Interviewer: A loop proline, hemmed in by binder side chains, marks this site on the electron transfer subunit of bacterial dihydroorotate dehydrogenase B (NAD(+)).

The target is: MTQYQTLAEVVKKEQIAADIFRLTLRAPEIAGCARPGQFVMVRAMAGIDPLLRRPFSIHQVSSEGNIQILFKRLGKGTTLLARLEAGEQLDLVGPLGNGFDLNGPGKVCLVGGGMGIAPLYFLAREFLRQSIPPRLTVMLGARTREELVTVANDFKDLGVNDLSLATDDGTLGHHGLVLDLMGRQMAREDQWSVYTCGPHPMMKAVAEMARQNEWLCSVSLETMMACGISACLGCAIPRAGLNGNYLHVCKDGPVFDAGEVAWL

The starting nanobody is: QVQLVESGGGLVQPGGSLRLSCAASGFDFSELGNYWVRQAPGKGPEWLSHMSSDGNTNKYTDSVKGRFTISRDNAKNTLYLQMNSLKPDDTAVYYCVAAYPYLFHGAYWGQGTQVTVSS

Predicted complex (target, then binder):
Amino acid sequence: MTQYQTLAEVVKKEQIAADIFRLTLRAPEIAGCARPGQFVMVRAMAGIDPLLRRPFSIHQVSSEGNIQILFKRLGKGTTLLARLEAGEQLDLVGPLGNGFDLNGPGKVCLVGGGMGIAPLYFLAREFLRQSIPPRLTVMLGARTREELVTVANDFKDLGVNDLSLATDDGTLGHHGLVLDLMGRQMAREDQWSVYTCGPHPMMKAVAEMARQNEWLCSVSLETMMACGISACLGCAIPRAGLNGNYLHVCKDGPVFDAGEVAWL
Amino acid sequence: QVQLVESGGGLVQPGGSLRLSCAASGFDFSELGNYWVRQAPGKGPEWLSHMSSDGNTNKYTDSVKGRFTISRDNAKNTLYLQMNSLKPDDTAVYYCVAAYPYLFHGAYWGQGTQVTVSS
């Protein structure tokens, strides 16, 4: 697996909600080989601050050699990222990790919540860029309209025609959980290939629904890697089964089959 | 060496019948979930049918329910799709797929067999 270290120029920064930013970065070597579900690692900014060593899902790539990351401002590291301006540089390593497998035999469904929508946008784009794309069913959830509306419109602009939305406060789409949309729209008699990324409770519930219905289910655990520490033990998660084995998100993932993960 | 080889495609008139076969080598169909998928000209892949690894659960997409039947012969390690009451809209390349239950990675795909339904 080929990795590149690069000083990526900030091409553009967009604030798409109060605490949500999208950063476009010039990184042609990474853009040329990145796959949906892969991530980049921020290596350093000026001053060599270890709090900035964080994984970020690749949100999309462009033919001009740019990548995008989508993040929420939550702490010192992401606050520093949110302050970057066009023309400044960011030290990156990538693409990292194992991406999604687009060859599932069932009907394709993407289920995203919060910042877990980021890698699913890239995945949707890659499905739709196939010579003859499959029909996509996409379900997105967030707390509020503000957090969701811009990204939802981006999915529509890609050509996703079967898009359903949920907000916790009901300000956009279904008032409630994305899981409610799944329960109403995904017939048990159909076979689905499900791709999900989002908050741990959401992914656990999606995985359980897939298990009960014998659907294929792929999860991205990249949102659970928010520790910012590169140590192997820092990203260990329990493997399914009783033998005490672990999976390492940075080494074995971030994309896994849902059945490999012990959902505690 | 894992292989899936489809056969039995061809030209058939509307209302006719055709039986597709998929011979597996390198694994047993009874250990995996089994699928039929088709891709019509100018359209994306469409899931058609699934049989569970134990053979006790069969699922069909709405457009083929009542016309298509998935079945398996474990002694021959062969999956079948019986297609009755064929329509021009059934014209496609038909793929056999096998995957471990709940595991996305390692799905095995055949090369496909052409079915053409035309007067």

Designer: The complexes are computer models, so every structure and outcome is predicted rather than measured. Numbering is sequential along each chain, not by an antibody scheme.

Interviewer: The binder's Ala107, in CDR3, has no steady target contact. Is Ala107Val predicted to bind more strongly?

Designer: Yes, much more strongly, making it the incumbent, the design we build on. Valine grazes target Asn103, Pro105 and Leu216, perhaps filling a small nonpolar gap.

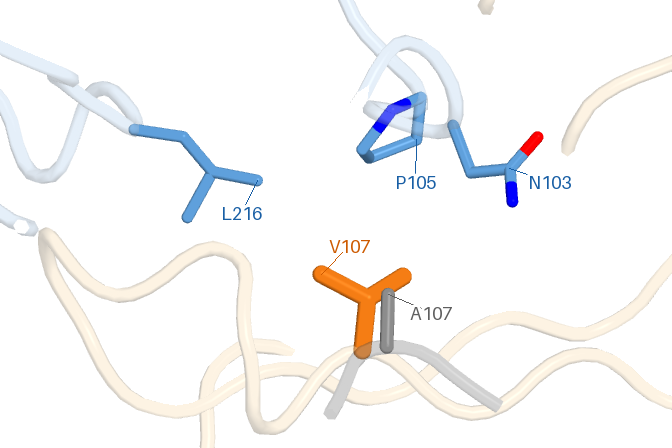
Ala107Val, old side chain gray and new orange, with target Asn103, Pro105 and Leu216 in blue. These views use one predicted model apiece and draw its polar contacts as dashes; only those that persist from model to model count as bonds in the text.

Interviewer: CDR1's Tyr35 rests against target Pro105 and Gln191, while CDR2's Ser52 brushes target Glu214. How does predicted binding shift with Tyr35Phe/Ser52Thr?

Designer: Sharply downward, with no reliable placement. The lost hydroxyl or the added methyl could be responsible.

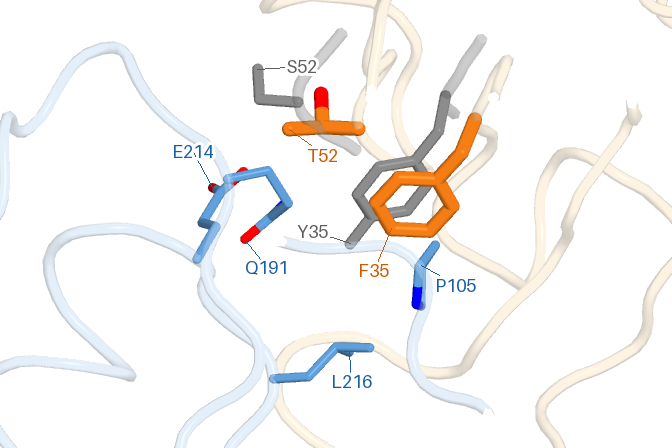
Tyr35Phe/Ser52Thr with target Pro105, Gln191, Glu214 and Leu216.

Interviewer: Verdict on Ser52Glu alone, beside that same Glu214?

Designer: Strongly detrimental in the prediction. The pose is uncertain, but repulsion between the glutamates is plausible.

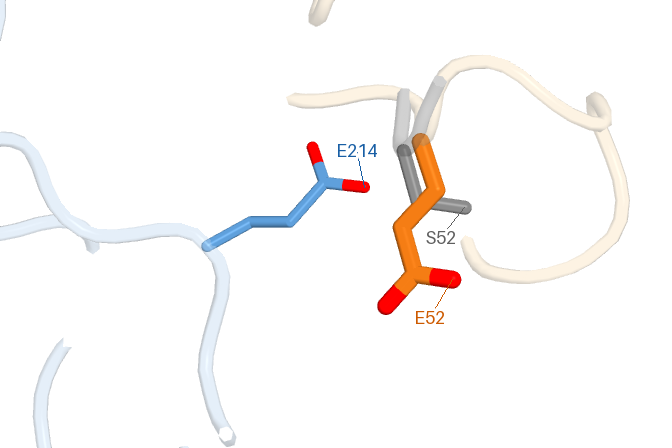
Ser52Glu, laid onto the earlier pose, with target Glu214.

Interviewer: Tyr35Met/Phe104Tyr changes the CDR1 tyrosine and a CDR3 phenylalanine whose target contacts include Tyr195, Leu216, Cys217 and Ser218. Is stronger binding expected?

Designer: No, far weaker, and the model settles on no clear arrangement. Methionine removes a ring and tyrosine may bury a hydroxyl, but their effects can't be separated.

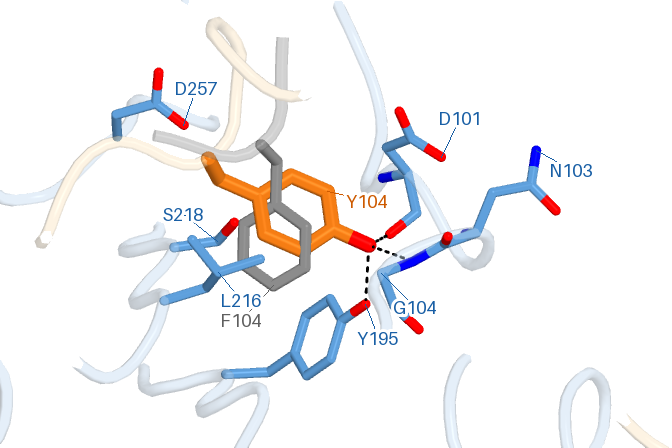
Phe104Tyr with target residues including Tyr195, Leu216 and Ser218.

Interviewer: CDR3's Tyr102 lies against target Ala210, Arg211 and Glu214. Where does Tyr35Ala/Tyr102Asn move modelled binding?

Designer: Far down, without a trustworthy pose. Removing both rings probably sacrifices packing surface.

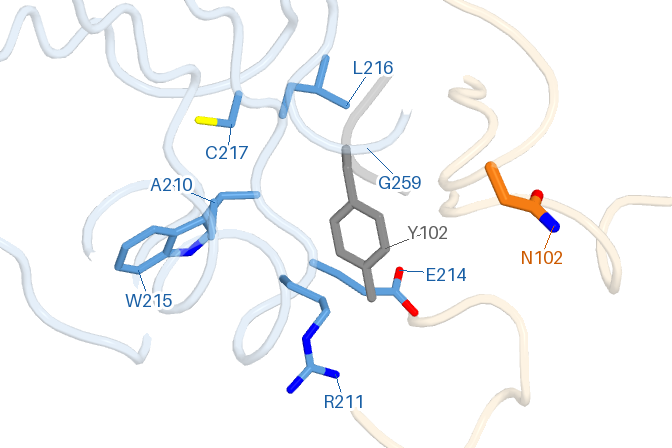
Tyr102Asn, laid onto the earlier pose, near target Ala210, Arg211 and Glu214.

Interviewer: CDR3's Ala99 contacts target Leu216. Your verdict on Tyr35Leu/Ala99Val?

Designer: Predicted to be very harmful, with the placement unresolved. Leucine may replace the flat ring poorly, or valine may crowd Leu216.

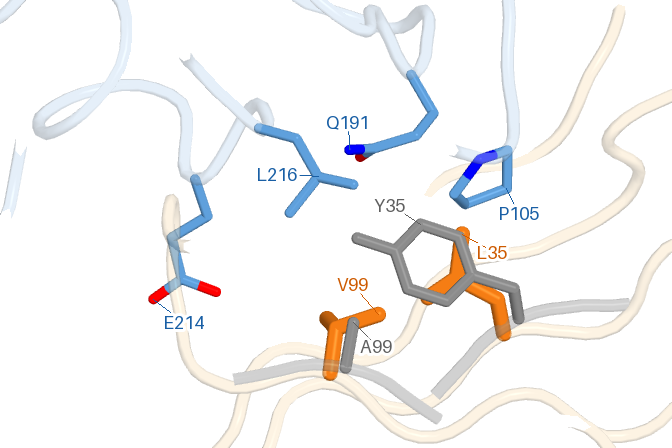
Tyr35Leu/Ala99Val with target Pro105, Gln191, Glu214 and Leu216.

Interviewer: Back to the binder ring against target Ala210, Arg211 and Glu214. Is Tyr102Glu predicted to bind more tightly?

Designer: No, more weakly. Glutamate meets target Arg211 and Gly259 but leaves Ala210 and Glu214, and binder His105 loses its backbone hydrogen bond to target Asp257. An acid near arginine apparently cannot replace the ring's packing.

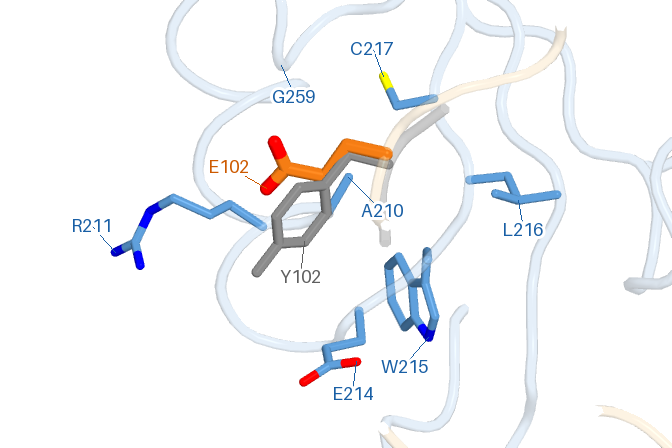
Tyr102Glu with target residues including Arg211, Glu214 and Gly259.

Interviewer: CDR2's Ser53 hydrogen-bonds to target Glu214, and CDR3's Pro101 leans on it. Does computed binding shift with Ser53Gly/Pro101Glu?

Designer: It drops steeply, and no dependable pose emerges. A lost hydroxyl, looser loops or charge repulsion could each contribute.

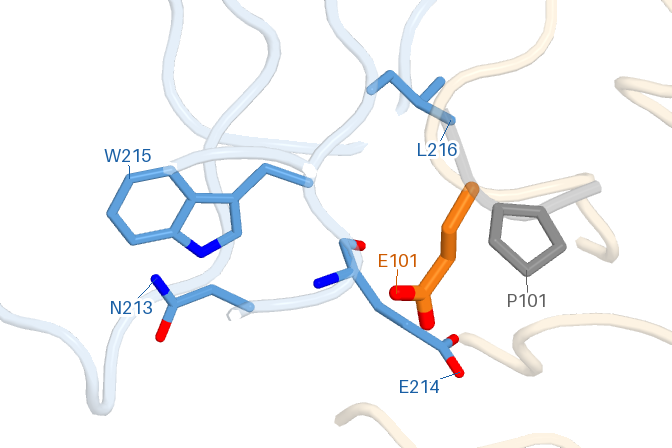
Pro101Glu, laid onto the earlier pose, with target Asn213, Glu214, Trp215 and Leu216.

Interviewer: CDR2's Lys59 hydrogen-bonds to the target's Gln191 and its Arg188 and Asn213 backbones, and touches its Glu189. Verdict on Lys59Asp?

Designer: Severely detrimental in the model, which cannot place it confidently. Aspartate is shorter, cannot donate those bonds, and may repel Glu189.

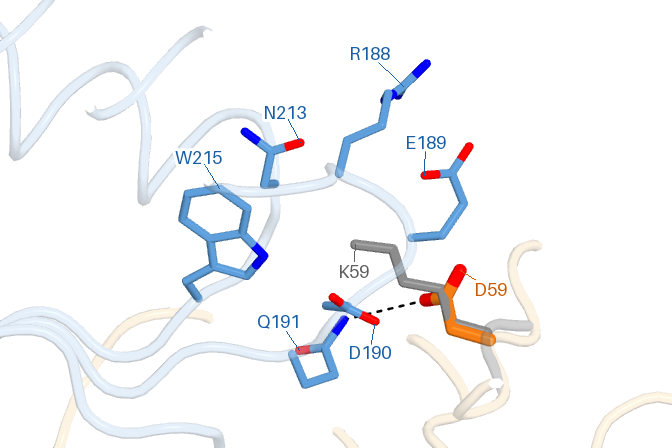
Lys59Asp near target Arg188, Glu189, Gln191 and Asn213.

Interviewer: Pro101His/His105Val replaces the proline on target Glu214 and the CDR3 histidine bonded to target Asp257. Is it expected to bind better?

Designer: No, worse. The new histidine only skims the target, valine finds no steady partner, and binder Leu103 and Phe104 lose some packing. That suggests a displaced loop.

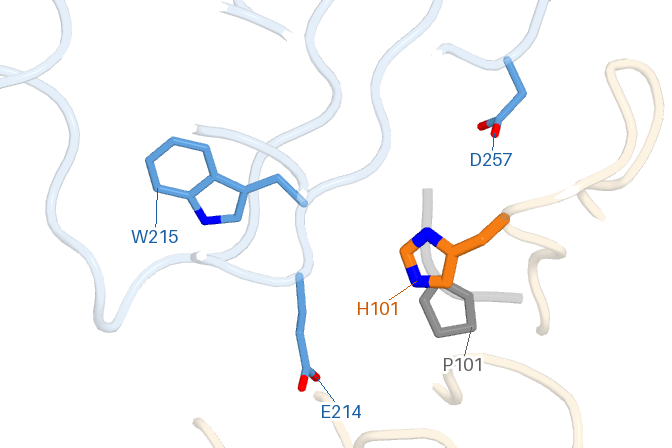
Pro101His with target Glu214, Trp215 and Asp257.

Interviewer: CDR1's Gly33 scarcely reaches target Glu214, while binder Phe104 covers the patch around target Tyr195. How does predicted binding respond to Gly33Phe/Phe104Leu?

Designer: It rises, and both swaps join Ala107Val in the incumbent. Phe33 lies on target Glu214 and Leu216, Leu104 keeps the patch's core, and binder His50 gains a hydrogen bond to Glu214. The added packing may outweigh the lost contacts, though neither swap is isolated.

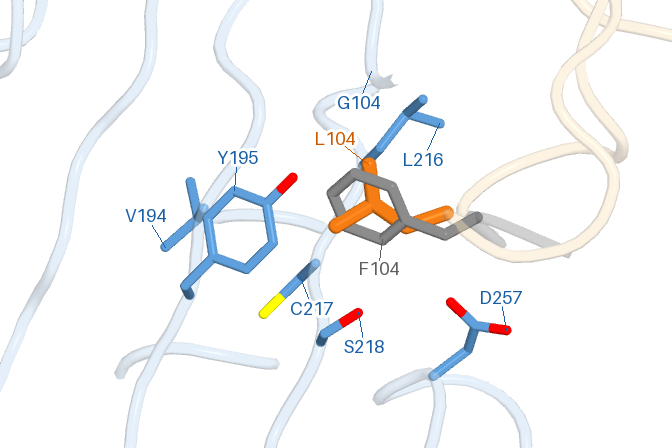
Phe104Leu near target Tyr195, Leu216, Cys217 and Ser218.

Interviewer: Both new residues touch target Leu216. What's the verdict on Phe33Asp/Leu104Ile?

Designer: A large predicted loss, with no convincing pose. Aspartate may repel target Glu214, or isoleucine's branching may fit badly.

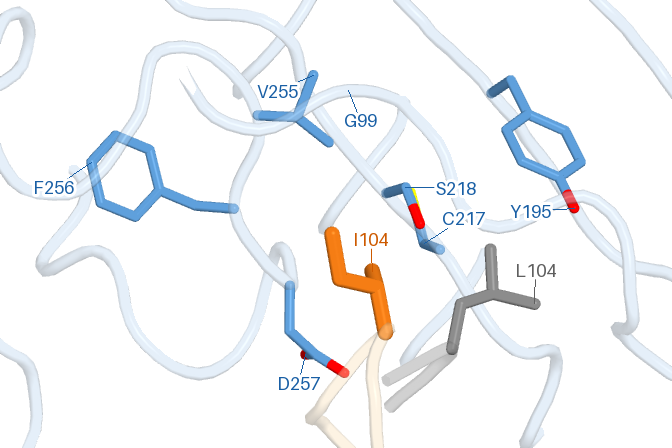
Leu104Ile near target Tyr195, Cys217, Ser218 and Asp257.

Interviewer: In CDR3, Leu103 presses on target Asp257 and His105 hydrogen-bonds to it. Is Leu103Gly/His105Arg predicted to bind more strongly?

Designer: Yes, and it becomes the incumbent. Gly103's backbone bonds to Asp257, while Arg105 bonds to target Val255's backbone and forms a salt bridge with target Glu260. Flexibility, positive charge or both may suit this acidic edge.

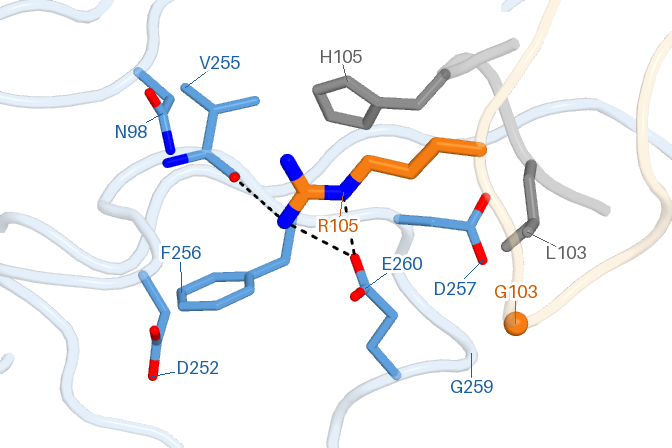
Leu103Gly/His105Arg near target Val255, Asp257 and Glu260.

Interviewer: In this incumbent, binder Leu104 merely brushes target Asp257. Does Leu104Lys shift predicted binding?

Designer: Not appreciably, so leucine stays. Lysine just grazes target Asp257 and Glu260, probably too loosely for its charge to help.

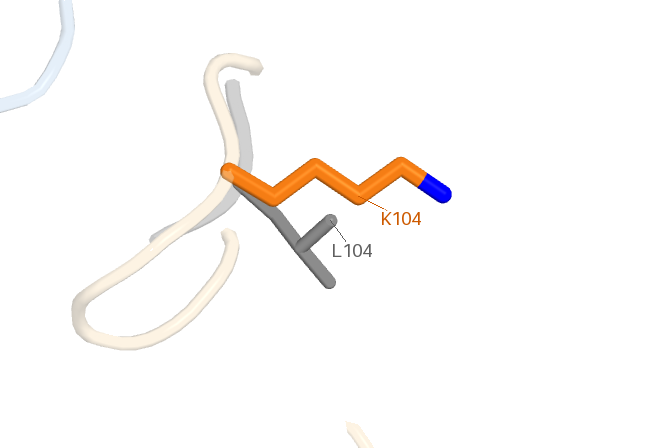
Leu104Lys, with no target residue close enough to draw.

Interviewer: Binder Gly103 bonds to target Asp257 through its backbone. Verdict on Gly103Ser?

Designer: Beneficial in the prediction, and it is kept. Serine hydrogen-bonds to Asp257, its hydroxyl plausibly a good partner for the carboxylate.

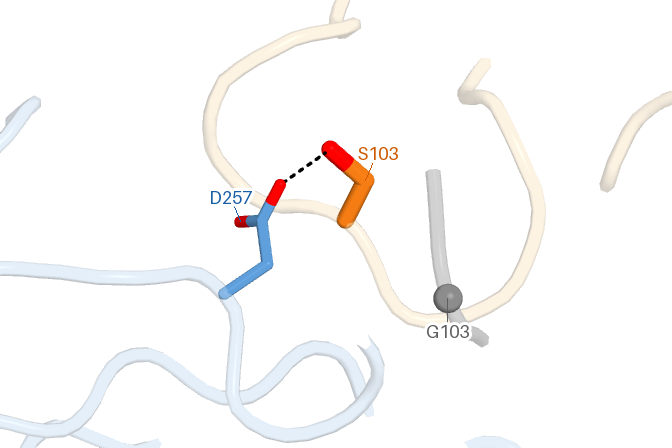
Gly103Ser, with the old binder laid onto the new pose, beside target Asp257.

Interviewer: Which design comes out best overall?

Designer: Gly33Phe/Leu103Ser/Phe104Leu/His105Arg/Ala107Val, predicted to be far better than the start, with a confidently modelled interface.

Its sequence is: QVQLVESGGGLVQPGGSLRLSCAASGFDFSELFNYWVRQAPGKGPEWLSHMSSDGNTNKYTDSVKGRFTISRDNAKNTLYLQMNSLKPDDTAVYYCVAAYPYSLRGVYWGQGTQVTVSS

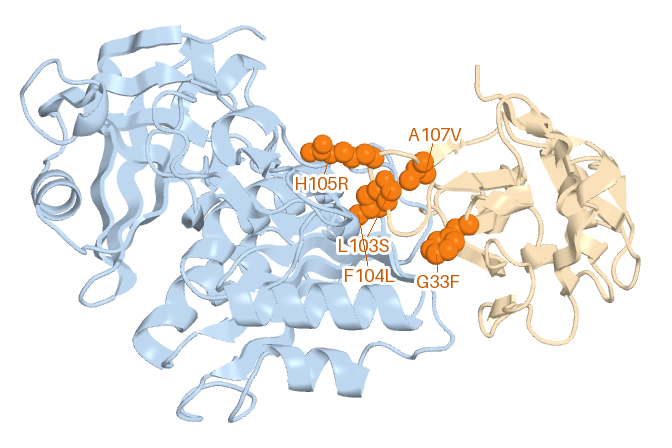
The final complex, target pale blue and binder pale orange, with side chains that differ from the start as orange spheres.

Interviewer: What does this target want from a binder?

Designer: The predictions favor nonpolar and aromatic packing around target Asn103 and Pro105, from binder Tyr35, Val37, Val97, Val107 and Trp109, with binder Trp47 against target Gln191. They also favor covering target Glu214 to Ser218 with the binder's aromatic Phe33 and Tyr102, small Ala99 and nonpolar Leu104, which regains its patch in the final model.

At the polar edges, they favor hydrogen-bond donors: binder Lys59 for the target backbone, and binder Ser103 and Arg105 for target Asp257. The arginine now bonds through its backbone, and its earlier salt bridge is absent.

They disfavor acids at binder positions 52, 59 and 102, all near target glutamates. Every variant replacing binder Tyr35 also fares far worse, but each carries a second swap, so keeping that tyrosine is prudent rather than proven necessary.